Q: The target is an Asp23/Gls24 family envelope stress response protein from Mycoplasmatota, with this sequence: MTIQEIKTIFIDTLSATTGIVKLENPVLDIDIDKVSKDNEEKPLEDYISVTEMNGGYSFVIAVTLLEGVSAKFISSQLFKQLSLVLRKKKIKLINLTIIFKGVTK

The starting binder is an antibody Fv, numbered sequentially along each chain: VH: EVQLVESGGGLVQPGGSLKLSCAASGFTVGYFNINWVRQAPGKGLEWVARIRAKLHAGDTYYADSVKDRFTISRDDSKNTAYLQMNNLKTEDTAVYYCARGESHGSNSFVYWGQGTLVTVSS VL: QTVVTQEPSLTVSPGGTVTLTCGSSTGAVTTSNYPNWVQQKPGQAPRGLIGSRNKRVSGTPARFSGSLLGGKAALTLSGVQPEDEAEYYCLLRYSRLWVFGGGTKLTVL

A model of the two together, with the target as the first chain:
């Protein structure tokens, strides 16, 4: 299974998750303005950082949540659902890091 | 298989309104950017409007030639995108296509519908 | 007022090589313009050939390749076939808006 195929599975899972409004660039350093200019309107797959390790995969994403949605609940729900989907494909989920960039109404 | 089917074209007088539909099958419309592109008879392609995927907050953008007259929207329950066209002008006469990219939120124009003809004439 | 410029027409023999170009009135075309190439045959809806980052769309024949060349986007056809006779549009993105070129009519003789 290719990295692109794994990212597609991830985006399908994210898009089905109630309470996530936007997937964002996970970059947090002082070059945010430069990165935003260069990465504006990139494919959603480009916002997912994937690393293969220890016979599985680790992910880093950044999101904006709907106001009133628990970050702890979303993290737990997404990890559980992604683990389930990947396990059916004999793929191990090692880690999921979610950066919460904000909330919107 | 990915399919896009436009409908709602027809004959309308200048100043009138028309709403086009882009029915999607084989994919969930809210996961992708959807574009409207038009082609006047015997002319080239002109980009009209875009609605971004839900994970890009569903933002909308318009060509200057149609801004404030046209509104792109999406109804996820019907798996359909729309183009509301108001205050139509004779220069809006064209075949209207909807198009989707290859991947989620991508900057490409891969899958196209068959188009629907809009004629704006007295 | 942004204009995207393509050759109005080009002619190539079967088996030959031709390069179509796509220039911008604002300056050199870069990857930040997300060049795309679209094919349209007479009486048909358009279809995508080359997407962002010069990536061939699934099902695009290997004889089609996209590149940046001399400050323009370029579509090169190597080993042209008769069925490649069509109109070819490029489109470039400027900020959040897309602009099509005028199209190149490719004749295969």
């Amino acid at each position: 299974m290719t990295i692109q195929e794994i990212k597609t599975i991830f985006i399908d899972t994210l898009s089905a998750t109630t309470g996530i409004v936007k997937l964002e660039n996970p970059v947090l350093d002082i070059d945010i303005d430069k990165v935003s200019k260069d990465n504006e309107e990139k494919p959603l797959e480009d916002y997912i950082s994937v690393t293969e390790m220890n016979g599985g995969y680790s992910f880093v994403i950044a999101v904006t949540l709907l106001e009133g949605v628990s970050a702890k609940f979303i993290s737990s729900q997404l990890f559980k659902q992604l683990s389930l989907v990947l396990r059916k494909k004999k793929i191990k989920l090692i880690n999921l890091t979610i950066i919460f960039k904000g909330v919107t109404k | 298989e990915v399919q896009l089917v436009e409908s709602g074209g027809g004959l309308v007088q200048p100043g009138g309104s028309l709403k086009l539909s882009c029915a999607a099958s084989g994919f969930t419309v809210g996961y992708f950017n959807i574009n409207w592109v038009r082609q006047a008879p015997g002319k080239g392609l002109e980009w009209v409007a875009r609605i971004r995927a839900k994970l890009h907050a569903g933002d909308t953008y318009y060509a200057d030639s149609v801004k404030d007259r046209f509104t792109i929207s999406r109804d996820d329950s019907k798996n359909t995108a729309y183009l509301q066209m108001n205050n139509l002008k004779t220069e809006d006469t064209a075949v209207y296509y909807c198009a989707r990219g290859e991947s989620h939120g991508s900057n490409s124009f891969v899958y196209w519908g068959q188009g629907t003809l809009v004629t704006v004439s007295s | 007022q942004t204009v995207v410029t393509q050759e109005p027409s080009l002619t190539v023999s079967p088996g030959g090589t031709v390069t179509l170009t796509c220039g911008s009135s604002t300056g050199a075309v870069t990857t930040s313009n997300y060049p795309n190439w679209v094919q349209q045959k007479p009486g048909q809806a358009p279809r995508g050939l080359i997407g962002s980052r010069n990536k061939r769309v699934s099902g695009t024949p290997a004889r089609f390749s996209g590149s940046l060349l001399g400050g323009k986007a370029a579509l090169t056809l190597s080993g042209v076939q008769p069925e490649d006779e069509a109109e070819y549009y490029c489109l470039l993105r400027y900020s959040r808006l897309w602009v099509f070129g005028g199209g190149t009519k490719l004749t295969v003789l």

Where do the two meet?

A: Every structure and outcome here is a computer prediction, with no binding measurements behind it. The site combines target residues between I11 and L23 with an acidic stretch from E40 to Y47. In CDR-H2, VH L55 and H56 lie against a hydrophobic patch around target L44, which VH H104 also reaches from CDR-H3. VH Y31 rests on target S15, while arginines from both chains form salt bridges with target E40, E41 and D46.

Q: What does VH L55Y do?

A: The mutant is predicted to bind far more weakly than the starting design, our template. Leucine nestles among target L14, S15 and L44, and its backbone hydrogen bonds to that of target L23. With tyrosine there is no reliable placement of the binder. The larger ring may not fit this patch, and the template keeps leucine.

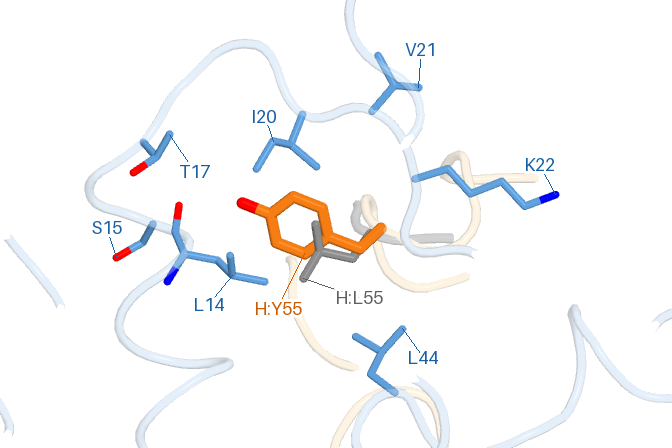
VH L55Y is shown near target L14, S15 and L44, with the old side chain in gray, the new one in orange and target residues in blue. Dashes in these pictures mark polar contacts in a single prediction; the description keeps to bonds found in a majority of the models.

Q: How about VL R93F together with VL R96K, in CDR-L3?

A: Predicted binding is about the same, so the template stands. Phenylalanine still leans on target E41 but cannot form arginine's salt bridge, whereas lysine preserves the bridge to target E40. Elsewhere, VL Y34 gains packing against target E41, and VH H56 loses its hydrogen bond to the backbone of target K42. The gains and losses may roughly cancel.

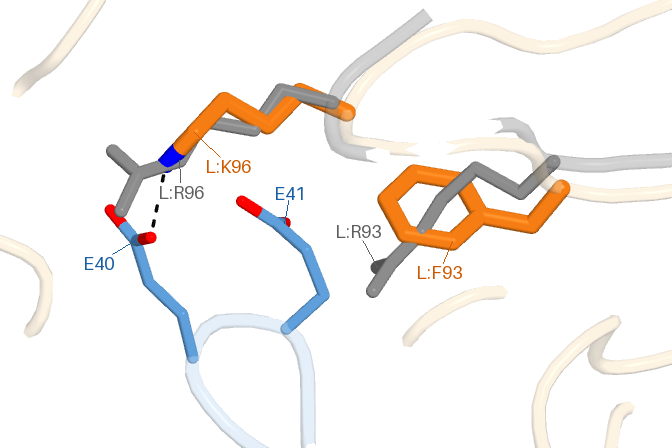
VL R93F and VL R96K appear with target E40 and E41.

Q: What happens with VL Y34R, in CDR-L1?

A: It comes out about level in the prediction and is not adopted. Tyrosine only grazes target E40 and K42, and arginine just brushes target D38, without forming a salt bridge. VH N107 gains a hydrogen bond to target E41, while VH H56 loses its bond to the target K42 backbone. The position seems peripheral.

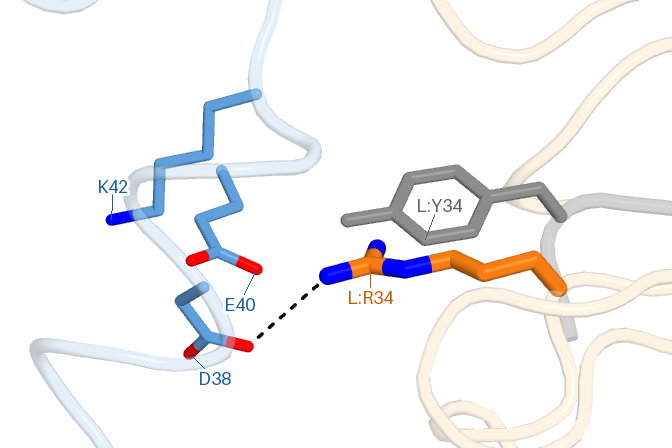
VL Y34R is drawn with target D38, E40 and K42.

Q: And VH H104L, in CDR-H3?

A: The modelled interface deteriorates sharply, and histidine stays. It sits against target I11 and L44, hydrogen bonds to target D12 and E45, and pairs backbone to backbone with target L44. The mutant yields no dependable complex. Leucine is hydrophobic but has no side-chain hydrogen bonding groups, which probably suits a partly acidic surface poorly.

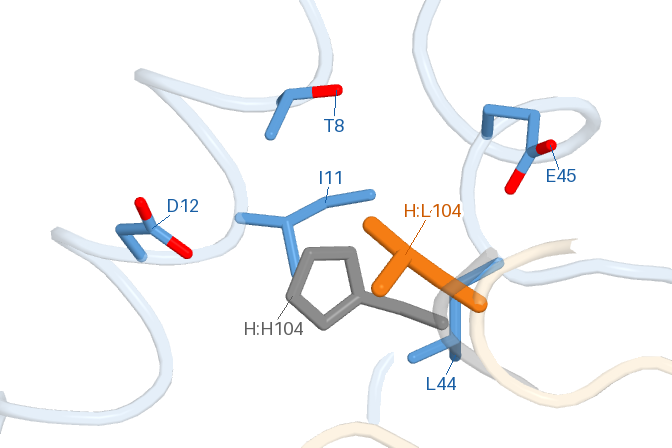
VH H104L is shown among target T8, I11, D12, L44 and E45.

Q: What if VH H56Q is combined with VH G105Y?

A: That mutant is predicted to bind much worse. In the template, VH H56 lies against target L44 and Y47 and hydrogen bonds to the target K42 backbone, while VH G105, in CDR-H3, skims target E41 through L44. The mutant's arrangement is too uncertain to describe. Losing the histidine ring or adding bulk at the glycine could be responsible, and neither change is kept.

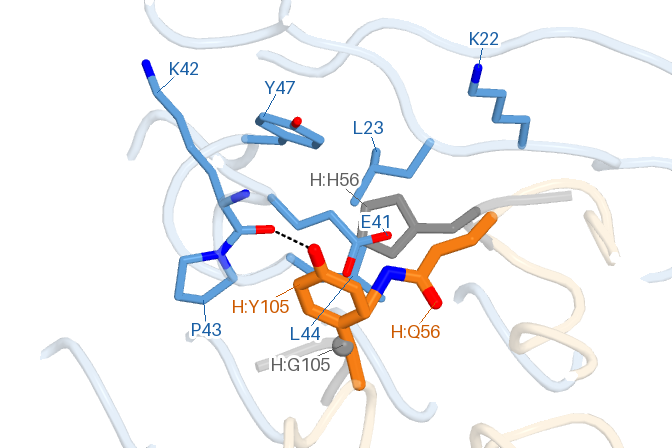
VH H56Q and VH G105Y appear with target residues including K42, P43, L44 and Y47.

Q: How does VH L55M fare alongside VH G105T?

A: It falls far behind the template in the prediction, with no trustworthy binding position. Methionine is hydrophobic, but longer and more flexible than the leucine that fits against target L14 and L44. Threonine adds a branched side chain where glycine passes close to the target. Either could disturb the fit, and this pair cannot separate them.

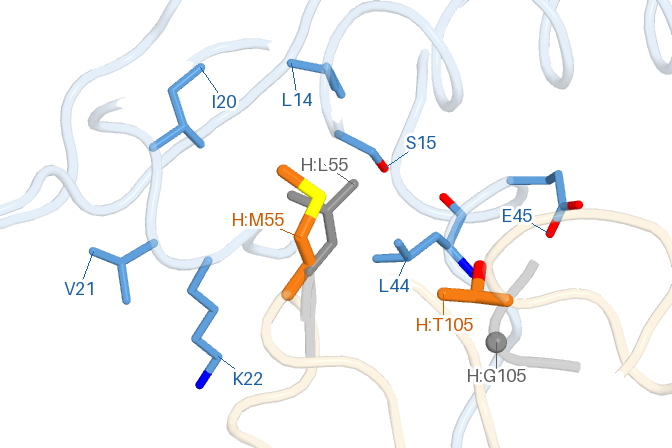
VH L55M and VH G105T are drawn near target L14, S15, L44 and E45.

Q: What about VH L55I with VL R96H?

A: Binding is predicted to be much weaker, so the template is unchanged. No convincing complex emerges from which to read new contacts. Isoleucine branches closer to the backbone than leucine and may sit badly against target L14, S15 and L44. Histidine, being mostly neutral, is unlikely to replace the arginine's salt bridge to target E40. Their separate contributions are unknown.

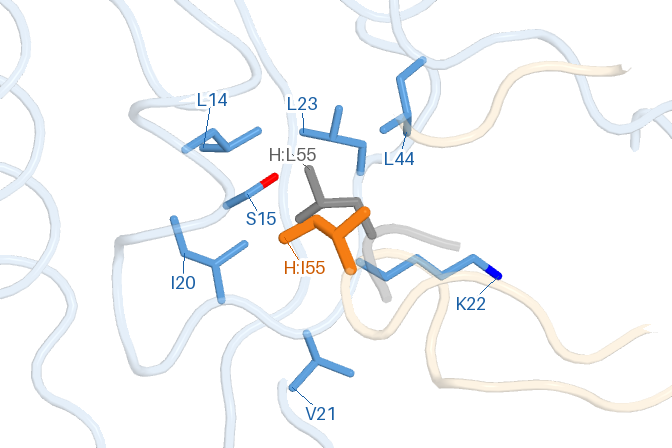
VH L55I is shown beside target L14, S15, L23 and L44.

Q: What does VH G105V do on its own?

A: This mutant is predicted to bind far worse and is set aside. Glycine makes only glancing contact with target E41 through L44, yet valine leaves the binder without a reliable position. There may be no room for a side chain, or the loop may need a backbone shape that glycine adopts easily. A residue can matter while making very little contact.

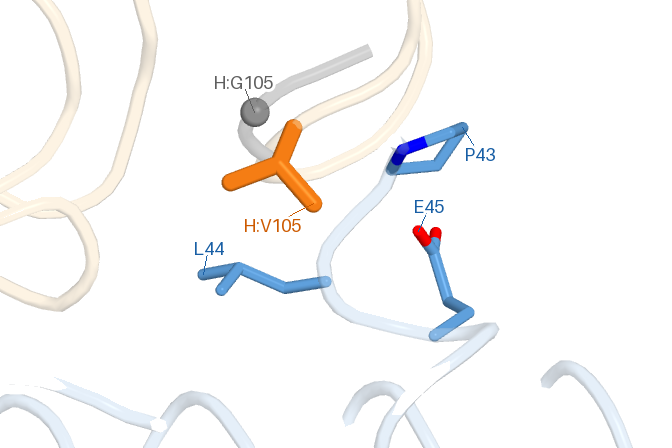
VH G105V appears next to target P43, L44 and E45.

Q: And VH Y31N, in CDR-H1, together with VL Y34D?

A: The modelled interface improves, and both changes enter the template. Where tyrosine rests on target S15, VH N31 hydrogen bonds to target D12 and S15, a plausible match between a small amide and a polar helix surface. VL D34 only brushes target E41. VH H104 also gains packing against target E45 and VH N107 a hydrogen bond to target E41, although VL R93 loses its salt bridge there. This mutant alone cannot apportion the credit.

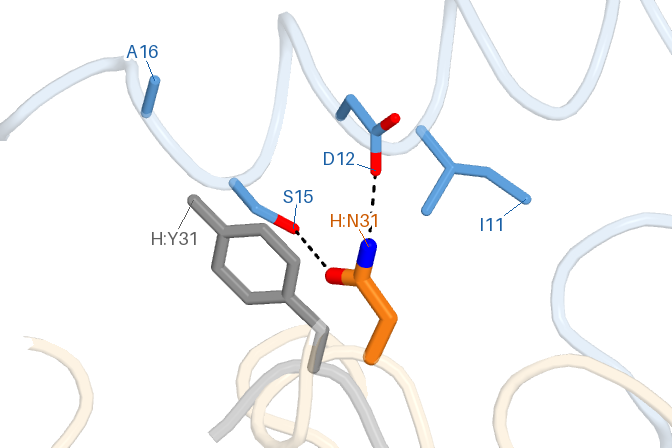
VH Y31N is drawn with target I11, D12, S15 and A16.

Q: What comes of VH S106G, in CDR-H3?

A: It is predicted to bind more tightly and becomes the template. Serine sits against target P43, whereas glycine hardly reaches it, so the contacts do not explain the gain. Perhaps the extra backbone freedom lets the loop settle more comfortably.

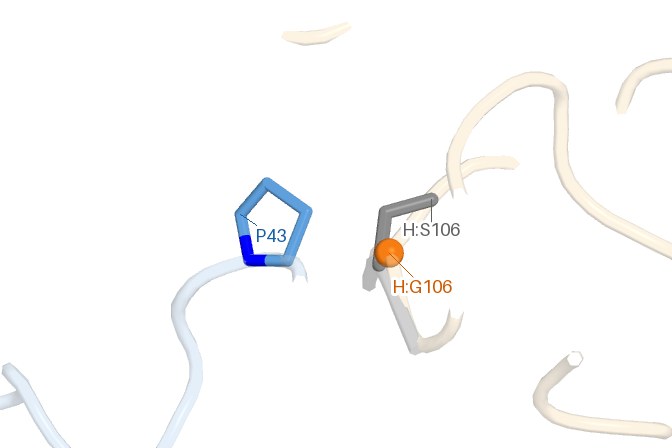
VH S106G is shown beside target P43.

Q: How about VL S32T, in CDR-L1?

A: The prediction is essentially unchanged, and serine stays. Neither residue makes a lasting contact with the target, so the added methyl group probably has little to act on.

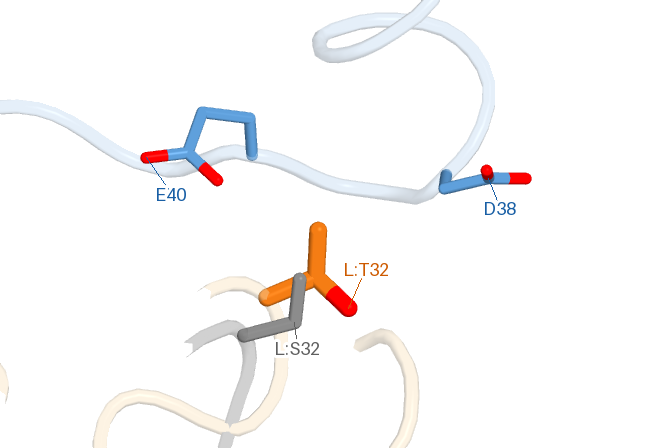
VL S32T appears with target D38 and E40.

Q: What is the effect of VH L55D?

A: The mutant comes out far behind in the prediction, with no credible bound arrangement. Aspartate would put a charge where leucine covers target L14 and L44, and burying a charge is costly. Since tyrosine also fares badly here, both shape and hydrophobicity seem to count. The template retains leucine.

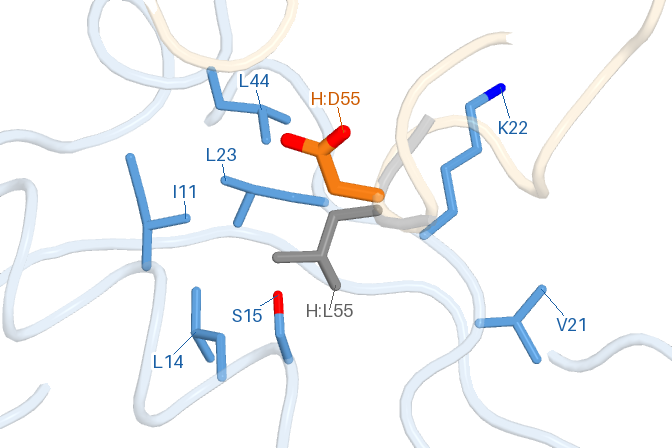
VH L55D is laid onto the earlier design's pose, near target L14, S15, L23 and L44.

Q: What about VH G105N with VL S32N?

A: The modelled interface deteriorates severely, and neither change is carried forward. In the template, VH G105 lightly touches target K42 and P43, and VL S32 has no stable partner on the target. The mutant cannot be placed with any certainty. Given the valine result, losing the glycine is the likelier cause, though it is not isolated here.

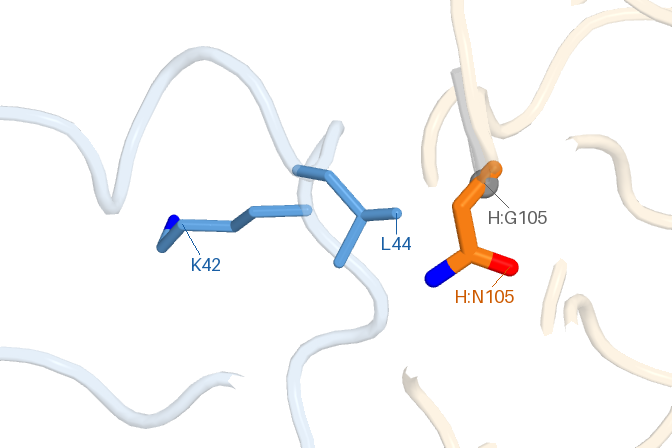
VH G105N is drawn near target K42 and L44.

Q: How does VH N31R fare?

A: It is predicted to bind worse, so asparagine remains. Arginine lies against target D12 and forms a salt bridge with it, but gives up asparagine's hydrogen bonds to target D12 and S15. VH H104 also loses a backbone hydrogen bond to target E45. A new charge pair apparently does not make up for the fit of the shorter side chain.

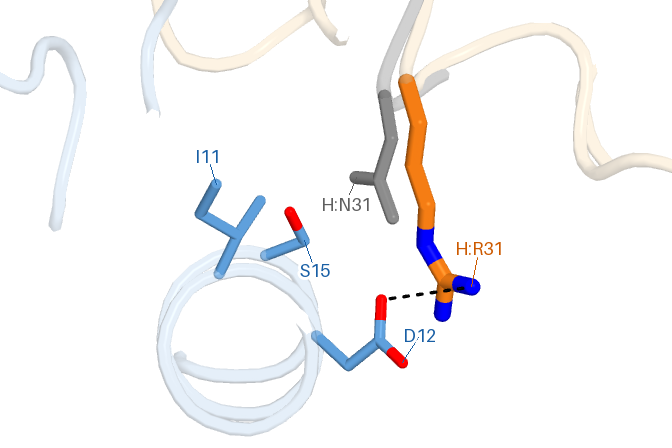
VH N31R is shown with target I11, D12 and S15.

Q: What happens with VL R96G?

A: This mutant comes out ahead in the prediction and becomes the template. Before the change, the arginine forms salt bridges with target E40 and E41 and presses against the latter, while glycine scarcely meets target E41. Those losses do not account for the improvement. Glycine might relax CDR-L3 or ease crowding among the arginines around target E41, but that is conjecture.

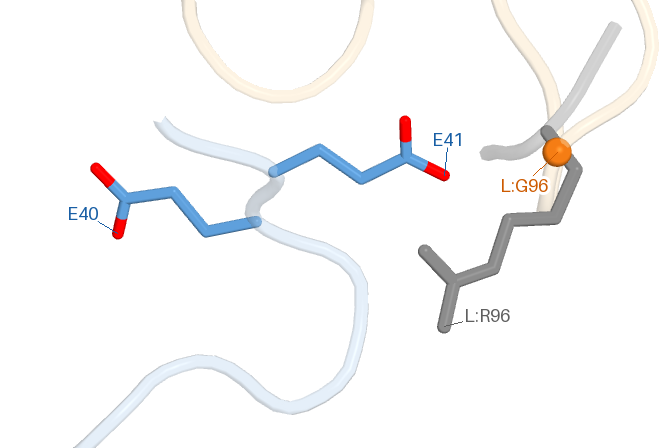
VL R96G appears beside target E40 and E41.

Q: And VH A57D, in CDR-H2, with VH G105D?

A: The pair is predicted to bind much more weakly and is dropped. VH A57 has a backbone hydrogen bond with target V21, whereas VH D57 instead lies against target K22 and forms a salt bridge. VH D105 presses on target L44, which glycine only skims, and VH L55 gains contact with target K22. However, hydrogen bonds vanish from VH N31 to target D12, and from VH K54 and H56 to the backbones of target S15 and K42, respectively. The new contacts may come at the price of displaced loops, though neither change can be blamed alone.

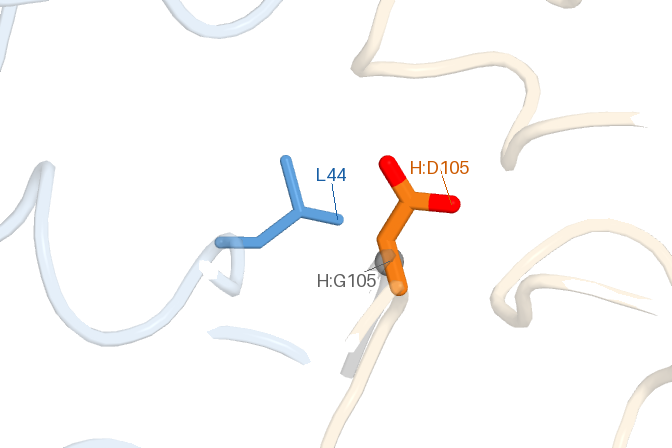
VH G105D is drawn next to target L44.

Q: What does VH N31Y do, restoring the starting residue?

A: The modelled interface deteriorates, and the template keeps asparagine. Tyrosine rests on target S15 again, without the hydrogen bonds to target D12 and S15. VH H104 gains a hydrogen bond to target D12 but loses its packing against target T8 and its backbone bond to target E45. VH R52 trades its salt bridge with target E41 for a hydrogen bond to the target E40 backbone. This single change suggests that asparagine contributes to the earlier paired gain.

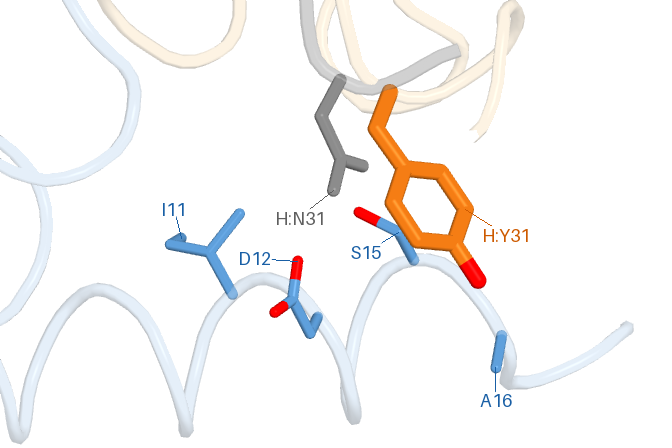
VH N31Y is shown near target I11, D12, S15 and A16.

Q: Which design is best overall?

A: The template carrying VH Y31N, VH S106G, VL Y34D and VL R96G is predicted to bind far better than the start, and its interface is modelled with confidence. Its sequence is: VH: EVQLVESGGGLVQPGGSLKLSCAASGFTVGNFNINWVRQAPGKGLEWVARIRAKLHAGDTYYADSVKDRFTISRDDSKNTAYLQMNNLKTEDTAVYYCARGESHGGNSFVYWGQGTLVTVSS VL: QTVVTQEPSLTVSPGGTVTLTCGSSTGAVTTSNDPNWVQQKPGQAPRGLIGSRNKRVSGTPARFSGSLLGGKAALTLSGVQPEDEAEYYCLLRYSGLWVFGGGTKLTVL

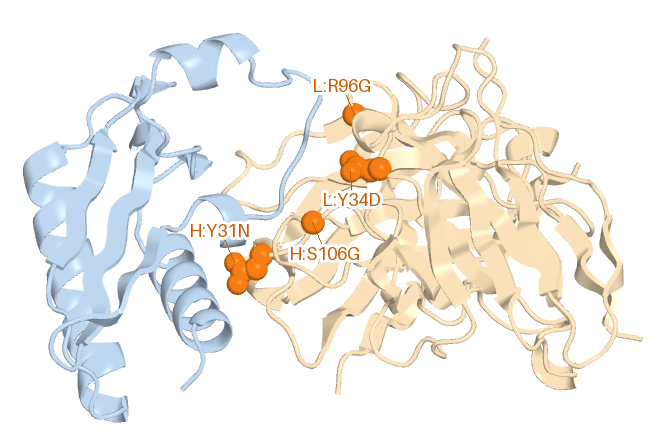
The whole final complex is shown with the target in pale blue, the binder in pale orange and side chains that differ from the start as orange spheres.

Q: What does this target want from a binder?

A: The predictions favor a close fit around target L44. That means leucine at VH 55, also covering target L14 and S15, and histidine at VH 104, combining packing on the target's T8 and I11 with hydrogen bonding to its E45. VH H56 adds a ring against target L44 and Y47, though its individual importance is unresolved. At VH 31, a short amide that bonds to target D12 and S15 is preferred over tyrosine or arginine. Target E41 is met by the positive charges of VH R50, VH R52 and VL R93, and by a hydrogen bond from VH N107.

The predictions also favor glycine at VH 105, VH 106 and VL 96, while VL 32 and VL 34 appear to tolerate some variation. They argue against bulk or charge at VH 55, a purely hydrophobic replacement at VH 104, and adding a side chain at VH 105. They also discourage pursuing salt bridges for their own sake, since even on this acidic site, fit and loop freedom seem to count for more.